Redesigning a two-helix binder for the CENP-V/GFA domain-containing protein of Hortaea werneckii

The target is the CENP-V/GFA domain-containing protein from Hortaea werneckii, and the binder is a small helical protein. Every structure and every outcome described here is computed, with binding effects predicted by scoring modelled interfaces, and nothing has been measured.

Target sequence: MAEQISASAKQALNLPADTQVPWSTPNGVSAVYDLHCHCAAIRYKIRISPPLYAEHAKGREQCVAVACECSYCMRNGYWGVHPLKRDIEWTHGREHIKLYAHGGTEGKNPFWLCDVCGCVLGTDATAIMEALGLEEIRCTVNVKMLKDFDPEKIKVRPFDLPKSMPPKYEDYIERIYHSKA

Starting binder sequence: SEEEEELEEAFEEARQELLEVLEEVREAEESGDDDDDDFDFDYAYVKILYYLFYLYFLRQRILRVRRR

A model of the two together, with the target as the first chain:
């Protein structure tokens, strides 16, 4: 079940015309998990396939959370999983969600923050997914918001980015906070 | 400019990494035999998505730098 990246996106990114984004979930098993911020003002649920916990995967593929190495995610200890947007349900406290988008994403991948306790809940990747021409919109959700969070139950991998990807961290503050003509 | 050249190099490196992952997935799907149990399709799919995100943002940054 592969999806096509739009022709304009392939051209802009110098990708082969036959490039497709393959779907995950080769076994079709899913599970539902409850999440909340520290103060519990915001509460939500996700359905996700494959499941987060090994016992729910029943010996099959387990969901991989990504420990993103960008400066925001590093500072927050953010571990992201990627459910479909339609599989995220905000059950309480949606009015407490504030958006934060750092300049590197031009507002196209804002984080959902709790305005009471400051927890980072996930990101709304709708704009970037649409810019790539993908129909199945995925967002990210911070698994550290899981009810009864236990890091030993999460399969987590760092994102394997090119180490030369700018801006390098040692220059970051100068570029963001002190850039002057 | 030095900034533009650095961004272009990072873009090309990430693009090659994406193409490599796409090929690895294609080969794993076609094989079906040896090493299927060892290939982590979910991790590969997530990497593909993240490389696409980063390439998109890098391209936007490059275009911005060129307009200066």
């Amino acid at each position: 079940m592969a999806e096509q990246i739009s022709a304009s996106a392939k051209q802009a990114l110098n990708l082969p015309a036959d490039t497709q984004v393959p779907w995950s979930t080769p076994n079709g098993v899913s599970a539902v998990y409850d999440l909340h911020c520290h103060c519990a003002a915001i509460r939500y649920k996700i359905r996700i396939s494959p499941p987060l916990y090994a016992e729910h995967a029943k010996g099959r593929e387990q969901c991989v959370a990504v420990a993103c190495e960008c400066s925001y995610c590093m500072r927050n200890g953010y571990w992201g999983v990627h459910p479909l947007k339609r599989d995220i349900e905000w059950t309480h406290g949606r009015e407490h969600i504030k958006l934060y988008a750092h300049g590197g994403t031009e507002g196209k991948n804002p984080f959902w923050l709790c305005d009471v306790c400051g927890c980072v809940l996930g990101t709304d990747a709708t704009a970037i997914m649409e810019a790539l021409g993908l129909e199945e919109i995925r967002c990210t959700v911070n698994v550290k918001m899981l009810k009864d969070f236990d890091p030993e139950k999460i399969k987590v991998r760092p994102f394997d980015l090119p180490k030369s990807m700018p801006p390098k961290y040692e220059d970051y503050i100068e570029r963001i906070y002190h850039s002057k003509a | 400019s030095e900034e533009e050249e650095e961004l272009e190099e990072a873009f090309e490196e990430a693009r090659q990494e994406l193409l490599e992952v796409l090929e690895e997935v294609r080969e794993a799907e076609e094989s079906g035999d040896d090493d299927d149990d060892d290939f982590d399709f979910d991790y590969a799919y997530v990497k593909i998505l993240y490389y696409l995100f980063y390439l998109y943002f890098l391209r936007q940054r490059i275009l911005r730098v060129r307009r200066r």

The first mutant changes the starting design, which is the best design so far, at three places: Glu3 to Ala, Phe53 to Ile and Phe57 to Ile. Its predicted affinity stands about level with that of its parent, so the parent is kept. Glu3, on the first helix, has no steady contact with the target before or after. Phe53 and Phe57 are on the second helix. Ile53 keeps the target's Ile128 and Met129 but loses Ala125 and Leu132, while Ile57 keeps Thr105 and Ile128 and trades Lys108 for Glu106. Isoleucine is smaller than phenylalanine but still greasy, which may be why so little changes.

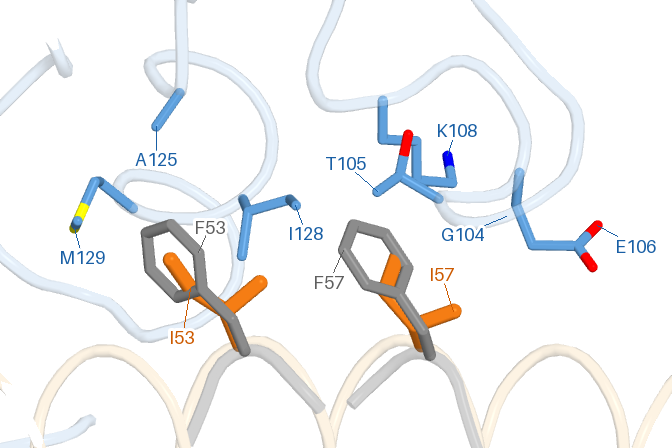
Close-up of Phe57 to Ile and Phe53 to Ile, with the old side chains in gray, the new ones in orange and target residues including Thr105, Ile128 and Met129 in blue. These views use one predicted model apiece and draw its polar contacts as dashes; only those that persist from model to model count as bonds in the text.

Next come Leu22 to Val on the first helix, with Leu49 to Met and Tyr54 to Arg on the second. This mutant is predicted to be about the same as the best design so far in binding, and it is not carried forward. Residue 22 has only a light touch on the target's Thr19 and Gln20 either way. Met49 moves from the target's Met129 to Leu134. Arg54 gives up Leu161 but still reaches Met165. Elsewhere, the binder's Asp40 loses its salt bridge with the target's Lys155, while Tyr43 gains contact with Phe159. These small losses and gains may simply offset each other.

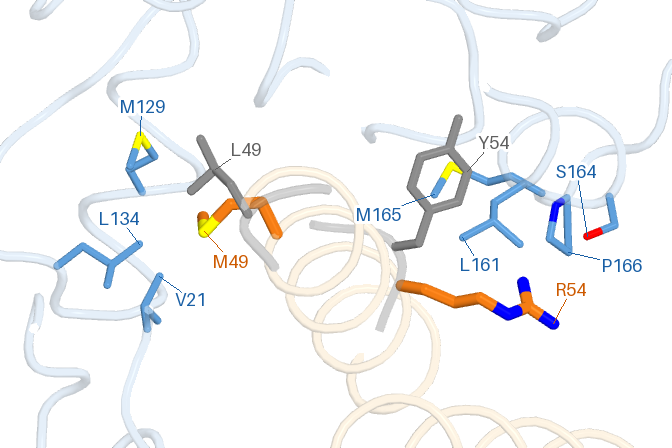
Close-up of Tyr54 to Arg and Leu49 to Met, with target residues including Met129, Leu134, Leu161 and Met165.

Another mutant carries Glu17 to Arg, Glu24 to Lys and Tyr43 to Phe. Together these mutations are predicted to matter little for binding, and the best design so far stays as it was. Residues 17 and 24, on the first helix, have no steady contact with the target in either form. On the second helix, Tyr43 rests against the target's Val64 and Arg157, and its side chain hydrogen-bonds to the backbone of Pro158. Phe43 loses that bond but keeps both neighbors. The retained aromatic ring probably does most of the work here.

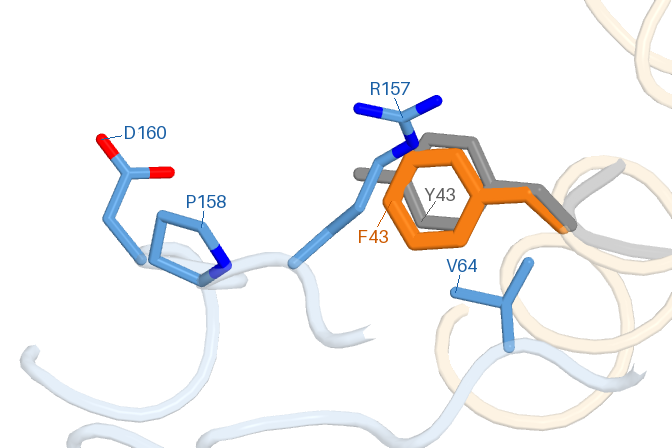
Close-up of Tyr43 to Phe, with target residues Val64, Arg157, Pro158 and Asp160.

Three mutations on the second helix follow: Tyr45 to Phe, Leu52 to Trp and Tyr54 to Trp. The mutant is predicted to bind more weakly than the best design so far, and it is dropped. Phe45 stays against the target's Pro22 and Trp23 but leaves Ser24. Trp52 reaches well beyond Leu52's single partner, Ile5, to touch Leu13, Leu15, Val21 and Leu132 as well. Trp54 adds Pro166 to Leu161 and Met165. More contact comes with a worse prediction, and the contacts themselves don't explain why.

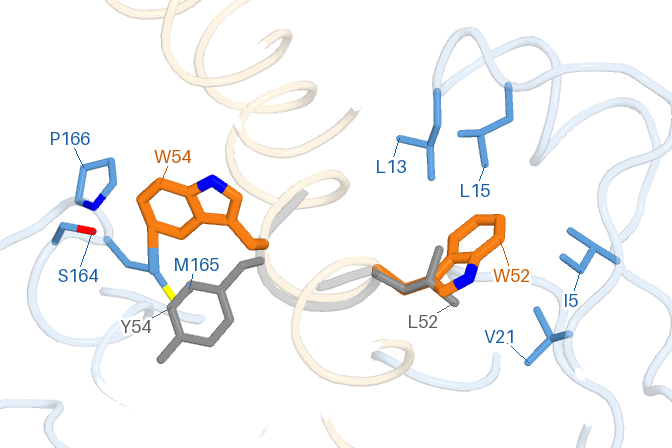
Close-up of Leu52 to Trp and Tyr54 to Trp, with target residues including Ile5, Leu13, Leu15, Met165 and Pro166.

The next combination is Leu18 to Phe on the first helix, with Tyr43 to Phe and Tyr45 to Arg on the second. With these three in place, predicted binding goes up, and all three are carried forward. Phe18 keeps the target's Leu15 and adds Thr19. Phe43 again loses the hydrogen bond to Pro158 while holding Val64 and Arg157. Arg45 stays beside Pro22 and Trp23, hydrogen-bonds through its side chain to the backbone of Pro22, and forms a salt bridge with Glu61. The larger hydrophobic side chain at position 18 may contribute to the gain, but the three effects can't be separated.

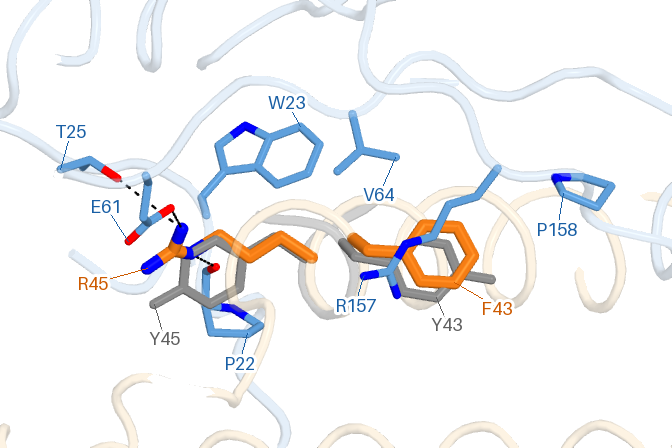
Close-up of Tyr43 to Phe and Tyr45 to Arg, with target residues including Pro22, Trp23, Glu61, Val64 and Arg157.

On this new background, a mutant takes Asp42 to Phe, Val46 to Tyr and Phe53 to Ile, all on the second helix. It is predicted to be an inferior binder, so none of the three is kept. Asp42 touches the target's Pro50 and hydrogen-bonds through its side chain to the backbone of Val64, though it also sits near the like-charged Glu61. Phe42 covers Pro50 and Glu61 but has no such bond. Tyr46 keeps His82 and loses Val66, and Ile53 again loses Ala125 and Leu132. The lost polar contact at position 42 is one possible cost among several.

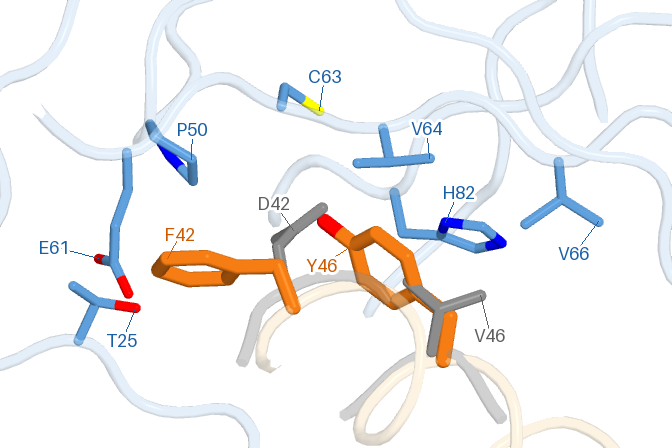
Close-up of Asp42 to Phe and Val46 to Tyr, with target residues including Pro50, Glu61, Val64, Val66 and His82.

Arg15 to Trp, Arg45 to His and Tyr50 to His are tried together. Predicted affinity stands below that of the best design so far, which remains in place. On the first helix, Trp15 still touches the target's Asn14 but loses Leu15. On the second, His45 keeps only Pro22, without Arg45's salt bridge to Glu61. Tyr50 lies against Val66, His82, Phe159 and Pro162 and hydrogen-bonds to His82. His50 retains the bond and Phe159 but loses Val66 and Pro162. A smaller, more polar ring at position 50 probably suits that greasy surface less well.

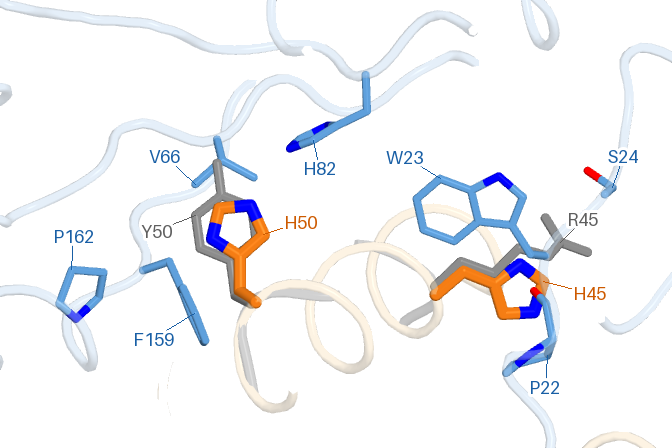
Close-up of Tyr50 to His and Arg45 to His, with target residues including Pro22, Trp23, Val66, His82 and Phe159.

The next mutant has Phe18 to Trp, Asp40 to Tyr and Tyr56 to Trp. It is predicted to be no real improvement or loss in binding, and its mutations are left behind. Trp18 keeps the target's Leu15 and Thr19. On the second helix, Asp40 had salt bridges with Lys155 and Arg157. Tyr40 instead hydrogen-bonds to Lys155 and touches Arg60, Gln62 and Val64. Trp56 keeps Ala131 and trades Lys108 for Leu132. Nearby, the binder's Asp34 and Asp38 form new salt bridges with Arg60 and Arg157, which may make up for the charge lost at position 40.

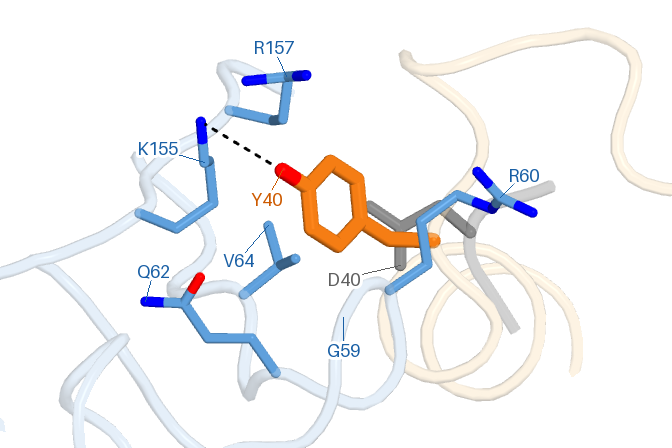
Close-up of Asp40 to Tyr, with target residues including Arg60, Gln62, Val64, Lys155 and Arg157.

Phe11 to Tyr, Phe43 to Met and Lys47 to Phe make up another mutant. The combination is predicted to hurt binding badly, and the best design so far is unchanged. On the first helix, Tyr11 stays on the target's Leu13 and adds a side-chain hydrogen bond to its backbone. On the second, Met43 still touches Val64 and Arg157, and Phe47 still touches Phe159. Elsewhere, the binder loses salt bridges from Asp40 to Arg157 and from Arg45 to Glu61. Those losses may contribute, but the contacts don't account for so large a drop.

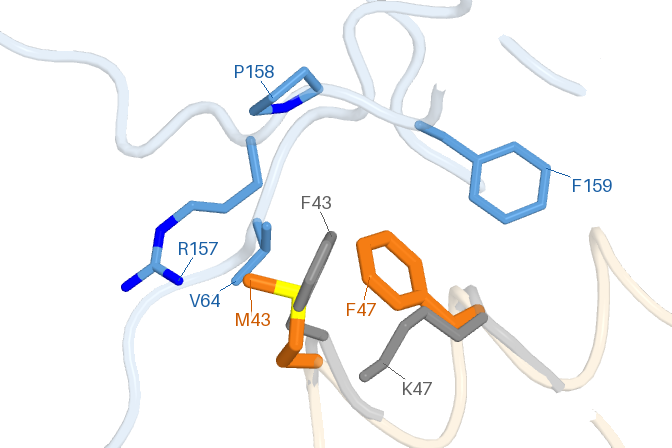
Close-up of Phe43 to Met and Lys47 to Phe, with target residues Val64, Arg157, Pro158 and Phe159.

Now the second helix receives Asp42 to Pro, Arg45 to Asp and Leu55 to Met. This mutant is predicted to bind about as strongly as the best design so far, and it does not replace it. Pro42 keeps contact with the target's Pro50 and Glu61 but loses the side-chain hydrogen bond to the backbone of Val64. Asp45 holds on to Trp23 alone, giving up Pro22 and the salt bridge with Glu61. Met55 keeps Leu13 and adds Leu15. The extra hydrophobic contact at position 55 might offset part of the polar loss, though the contacts don't settle it.

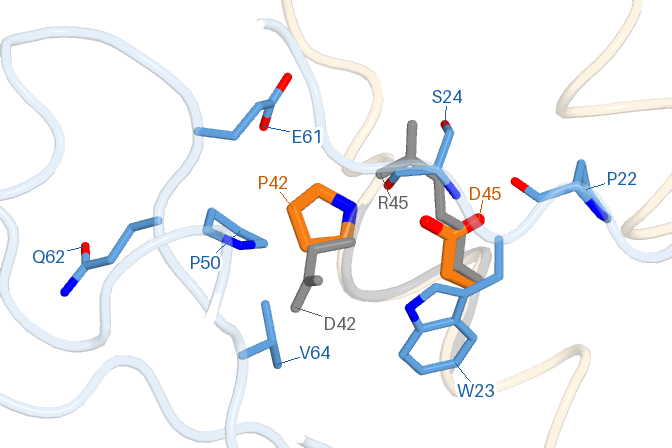
Close-up of Arg45 to Asp and Asp42 to Pro, with target residues including Pro22, Trp23, Pro50, Glu61 and Val64.

Asp42 to Gln, Ile48 to Thr and Arg59 to Asn come next, again all on the second helix. With them installed, predicted binding goes up, and all three join the best design so far. Gln42 keeps the target's Pro50 and gains Arg60, at the price of the hydrogen bond to Val64's backbone. Thr48 gives up Val21 but keeps Pro22 and adds a hydrogen bond to Trp23. Asn59 still touches Leu13 without Arg59's hydrogen bond to the backbone of Ala12. Arg45's salt bridge with Glu61 also disappears. The new polar contact at position 48 is a plausible contributor, though no mutation is isolated.

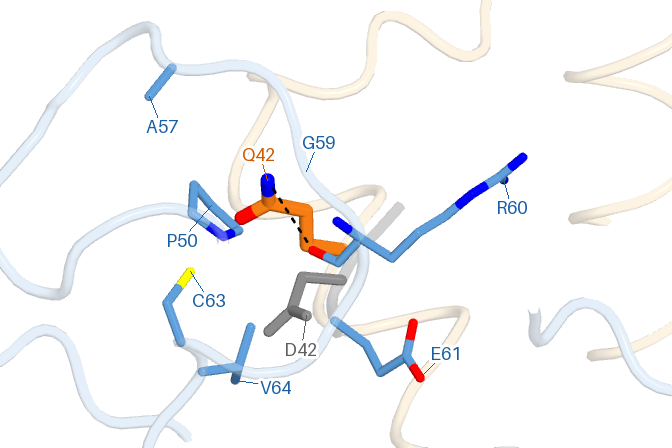
Close-up of Asp42 to Gln, with target residues including Pro50, Arg60, Glu61 and Val64.

The next mutant brings Phe18 to Val, Asp37 to Ala and Leu49 to Met. It is predicted to prove an inferior binder, and the parent is retained. Phe18 sits against the target's Leu15, where Val18 makes only slight contact. In the loop before the second helix, Asp37 touches His56, and Ala37 touches nothing steadily. Met49 keeps Trp23 and adds His82. The first helix's Arg15 also loses Leu15. Valine is probably too small to cover Leu15 well, although the loss at position 37 may matter too.

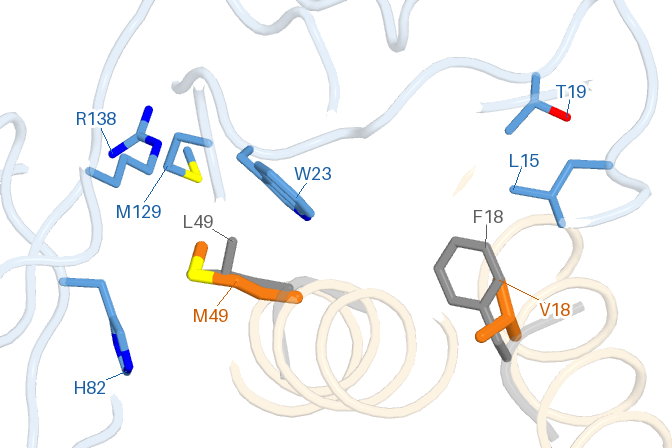
Close-up of Leu49 to Met and Phe18 to Val, with target residues including Leu15, Thr19, Trp23 and His82.

Leu19 to Tyr and Leu22 to Asn alter the first helix, and Thr48 to Gly alters the second. Predicted affinity stands below that of the best design so far, and the mutations are discarded. Tyr19 keeps the target's Pro16 and adds Leu15. Asn22 has only a weak hold on Pro22, where Leu22 sat firmly. Gly48 has no side chain to speak of and loses both Pro22 and the hydrogen bond to Trp23. The thinner contact with Pro22 and Trp23 is a reasonable explanation, shared between positions 22 and 48.

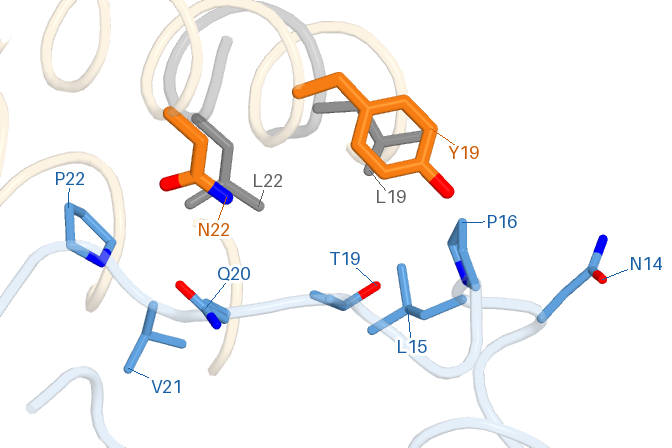
Close-up of Leu22 to Asn and Leu19 to Tyr, with target residues including Leu15, Pro16, Gln20 and Pro22.

Another mutant combines Phe43 to Met, Arg45 to Ile and Leu55 to Glu on the second helix. It is predicted to be a far weaker binder than the best design so far, which stands. Met43 keeps the target's Arg157 but loses Val64. Ile45 settles more firmly on Pro22 and Trp23 than Arg45 did. Glu55 touches Leu13. Around them, Thr48 loses its hydrogen bond to Trp23, Tyr50 loses Val66 and Tyr51 loses Phe159. A charged glutamate against hydrophobic Leu13 is a likely part of the problem, but it can't be separated from the change at 43.

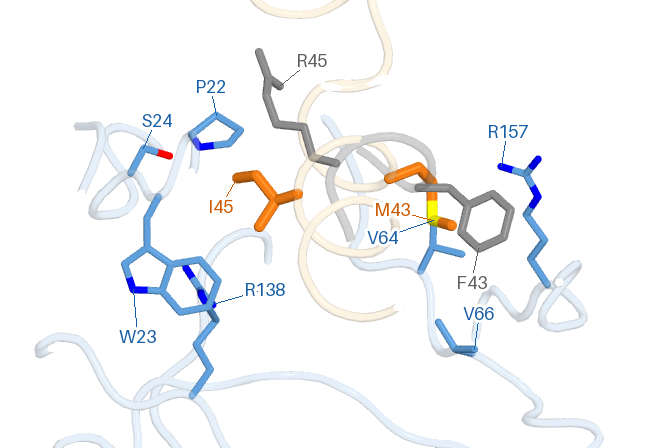
Close-up of Phe43 to Met and Arg45 to Ile, with target residues including Pro22, Trp23, Val64 and Arg157.

Glu3 to Asp, Phe39 to Tyr and Leu49 to Ile are tested next. Together they are predicted to make little difference to binding, and the best design so far carries on unaltered. Residue 3 remains out of steady contact. On the second helix, Phe39 touches the target's Val64, Lys155 and Arg157, while Tyr39 holds none of them steadily. Ile49 keeps Trp23 and adds His82. That hydrophobic gain may partly offset the loss at position 39.

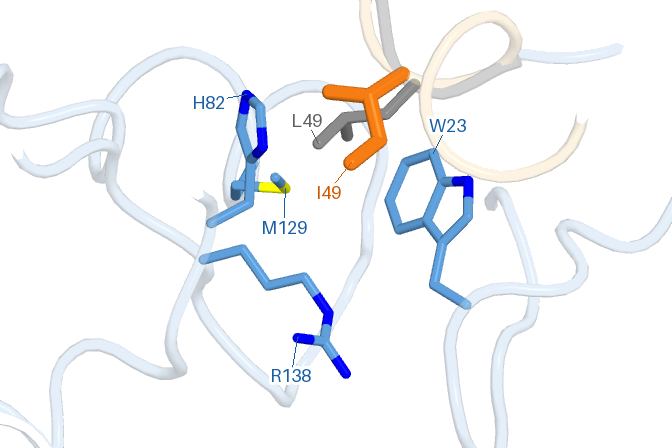
Close-up of Leu49 to Ile, with target residues Trp23, His82, Met129 and Arg138.

A further mutant has Leu7 to Met, Gln42 to Glu and Leu49 to Gly. It is predicted to bind about as strongly as the best design so far, and it is not adopted. On the first helix, Met7 makes firmer contact with the target's Pro166. On the second, Glu42 keeps Pro50 and exchanges Arg60 for Cys63 and Val64. Gly49 has only a faint touch on Trp23. The gains at 7 and 42 may balance the loss at 49.

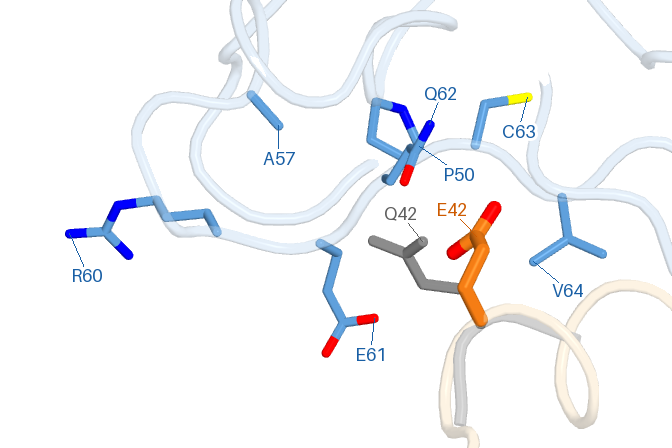
Close-up of Gln42 to Glu, with target residues including Pro50, Arg60, Cys63 and Val64.

Phe11 to Lys on the first helix is joined by Leu49 to Val and Leu55 to Met on the second. With these applied, predicted binding goes down, and the best design so far keeps its place. Lys11 swaps contact with the target's Leu13 for a side-chain hydrogen bond to the backbone of Ala12. Val49 keeps Trp23, and Met55 sits more firmly on Leu13 and Leu15. Thr48 loses its hydrogen bond to Trp23. Putting a charged side chain where a greasy ring covered Leu13 is a likely cost, though not an isolated one.

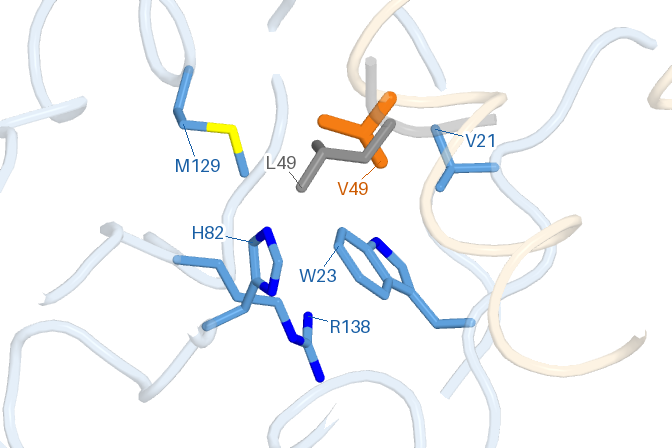
Close-up of Leu49 to Val, with target residues including Val21, Trp23, His82 and Met129.

The overall best is therefore the design carrying Phe18, Gln42, Phe43, Arg45, Thr48 and Asn59, and it is predicted to bind better than the starting design.

Final binder sequence: SEEEEELEEAFEEARQEFLEVLEEVREAEESGDDDDDDFDFQFARVKTLYYLFYLYFLNQRILRVRRR

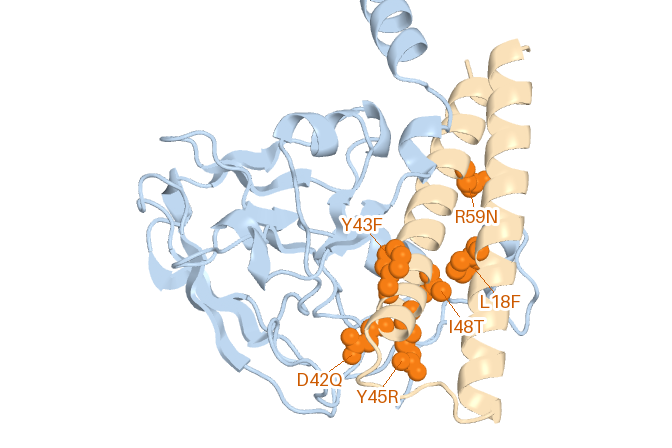
The whole final complex, with the target in pale blue, the binder in pale orange and the side chains that differ from the start shown as orange spheres.

What the predictions favor is a binder whose first helix offers greasy side chains to the target's Leu13, Leu15, Pro16 and Pro22. Phe11 is worth keeping, since both sets that replaced it fared worse. At 18, phenylalanine came in with a gain, tryptophan held level and valine came with a loss, so a large aromatic looks safest. At 22, valine was tolerated in its set, while polar asparagine arrived with a loss.

On the second helix, an aromatic at 43 suits the target's Val64 and Arg157. Tyrosine and phenylalanine both serve, whereas methionine was present in both of the steepest drops, always with other mutations. Tyr50 seems valuable against Val66, His82 and Phe159. Thr48, small and able to hydrogen-bond to Trp23, looks better than glycine. Position 55 prefers a hydrophobic residue over glutamate, though methionine there appeared in both a level and a losing set.

Other positions are more forgiving. Position 42 accepted proline and glutamate without a clear change and did best with glutamine, but phenylalanine came with a loss. Arg45 belongs to the best design, yet aspartate held level in its set, so its charge is not clearly essential. Position 49 gave mixed results that don't follow side-chain size.

The things to avoid are charge against Leu13, small or polar replacements for the side chains covering Leu15 and Pro22, and the assumption that more bulk always helps: the tryptophans at 52 and 54 gained contacts in a set predicted to bind more weakly. Because mutations were always tried in threes, these remain leads to test one at a time.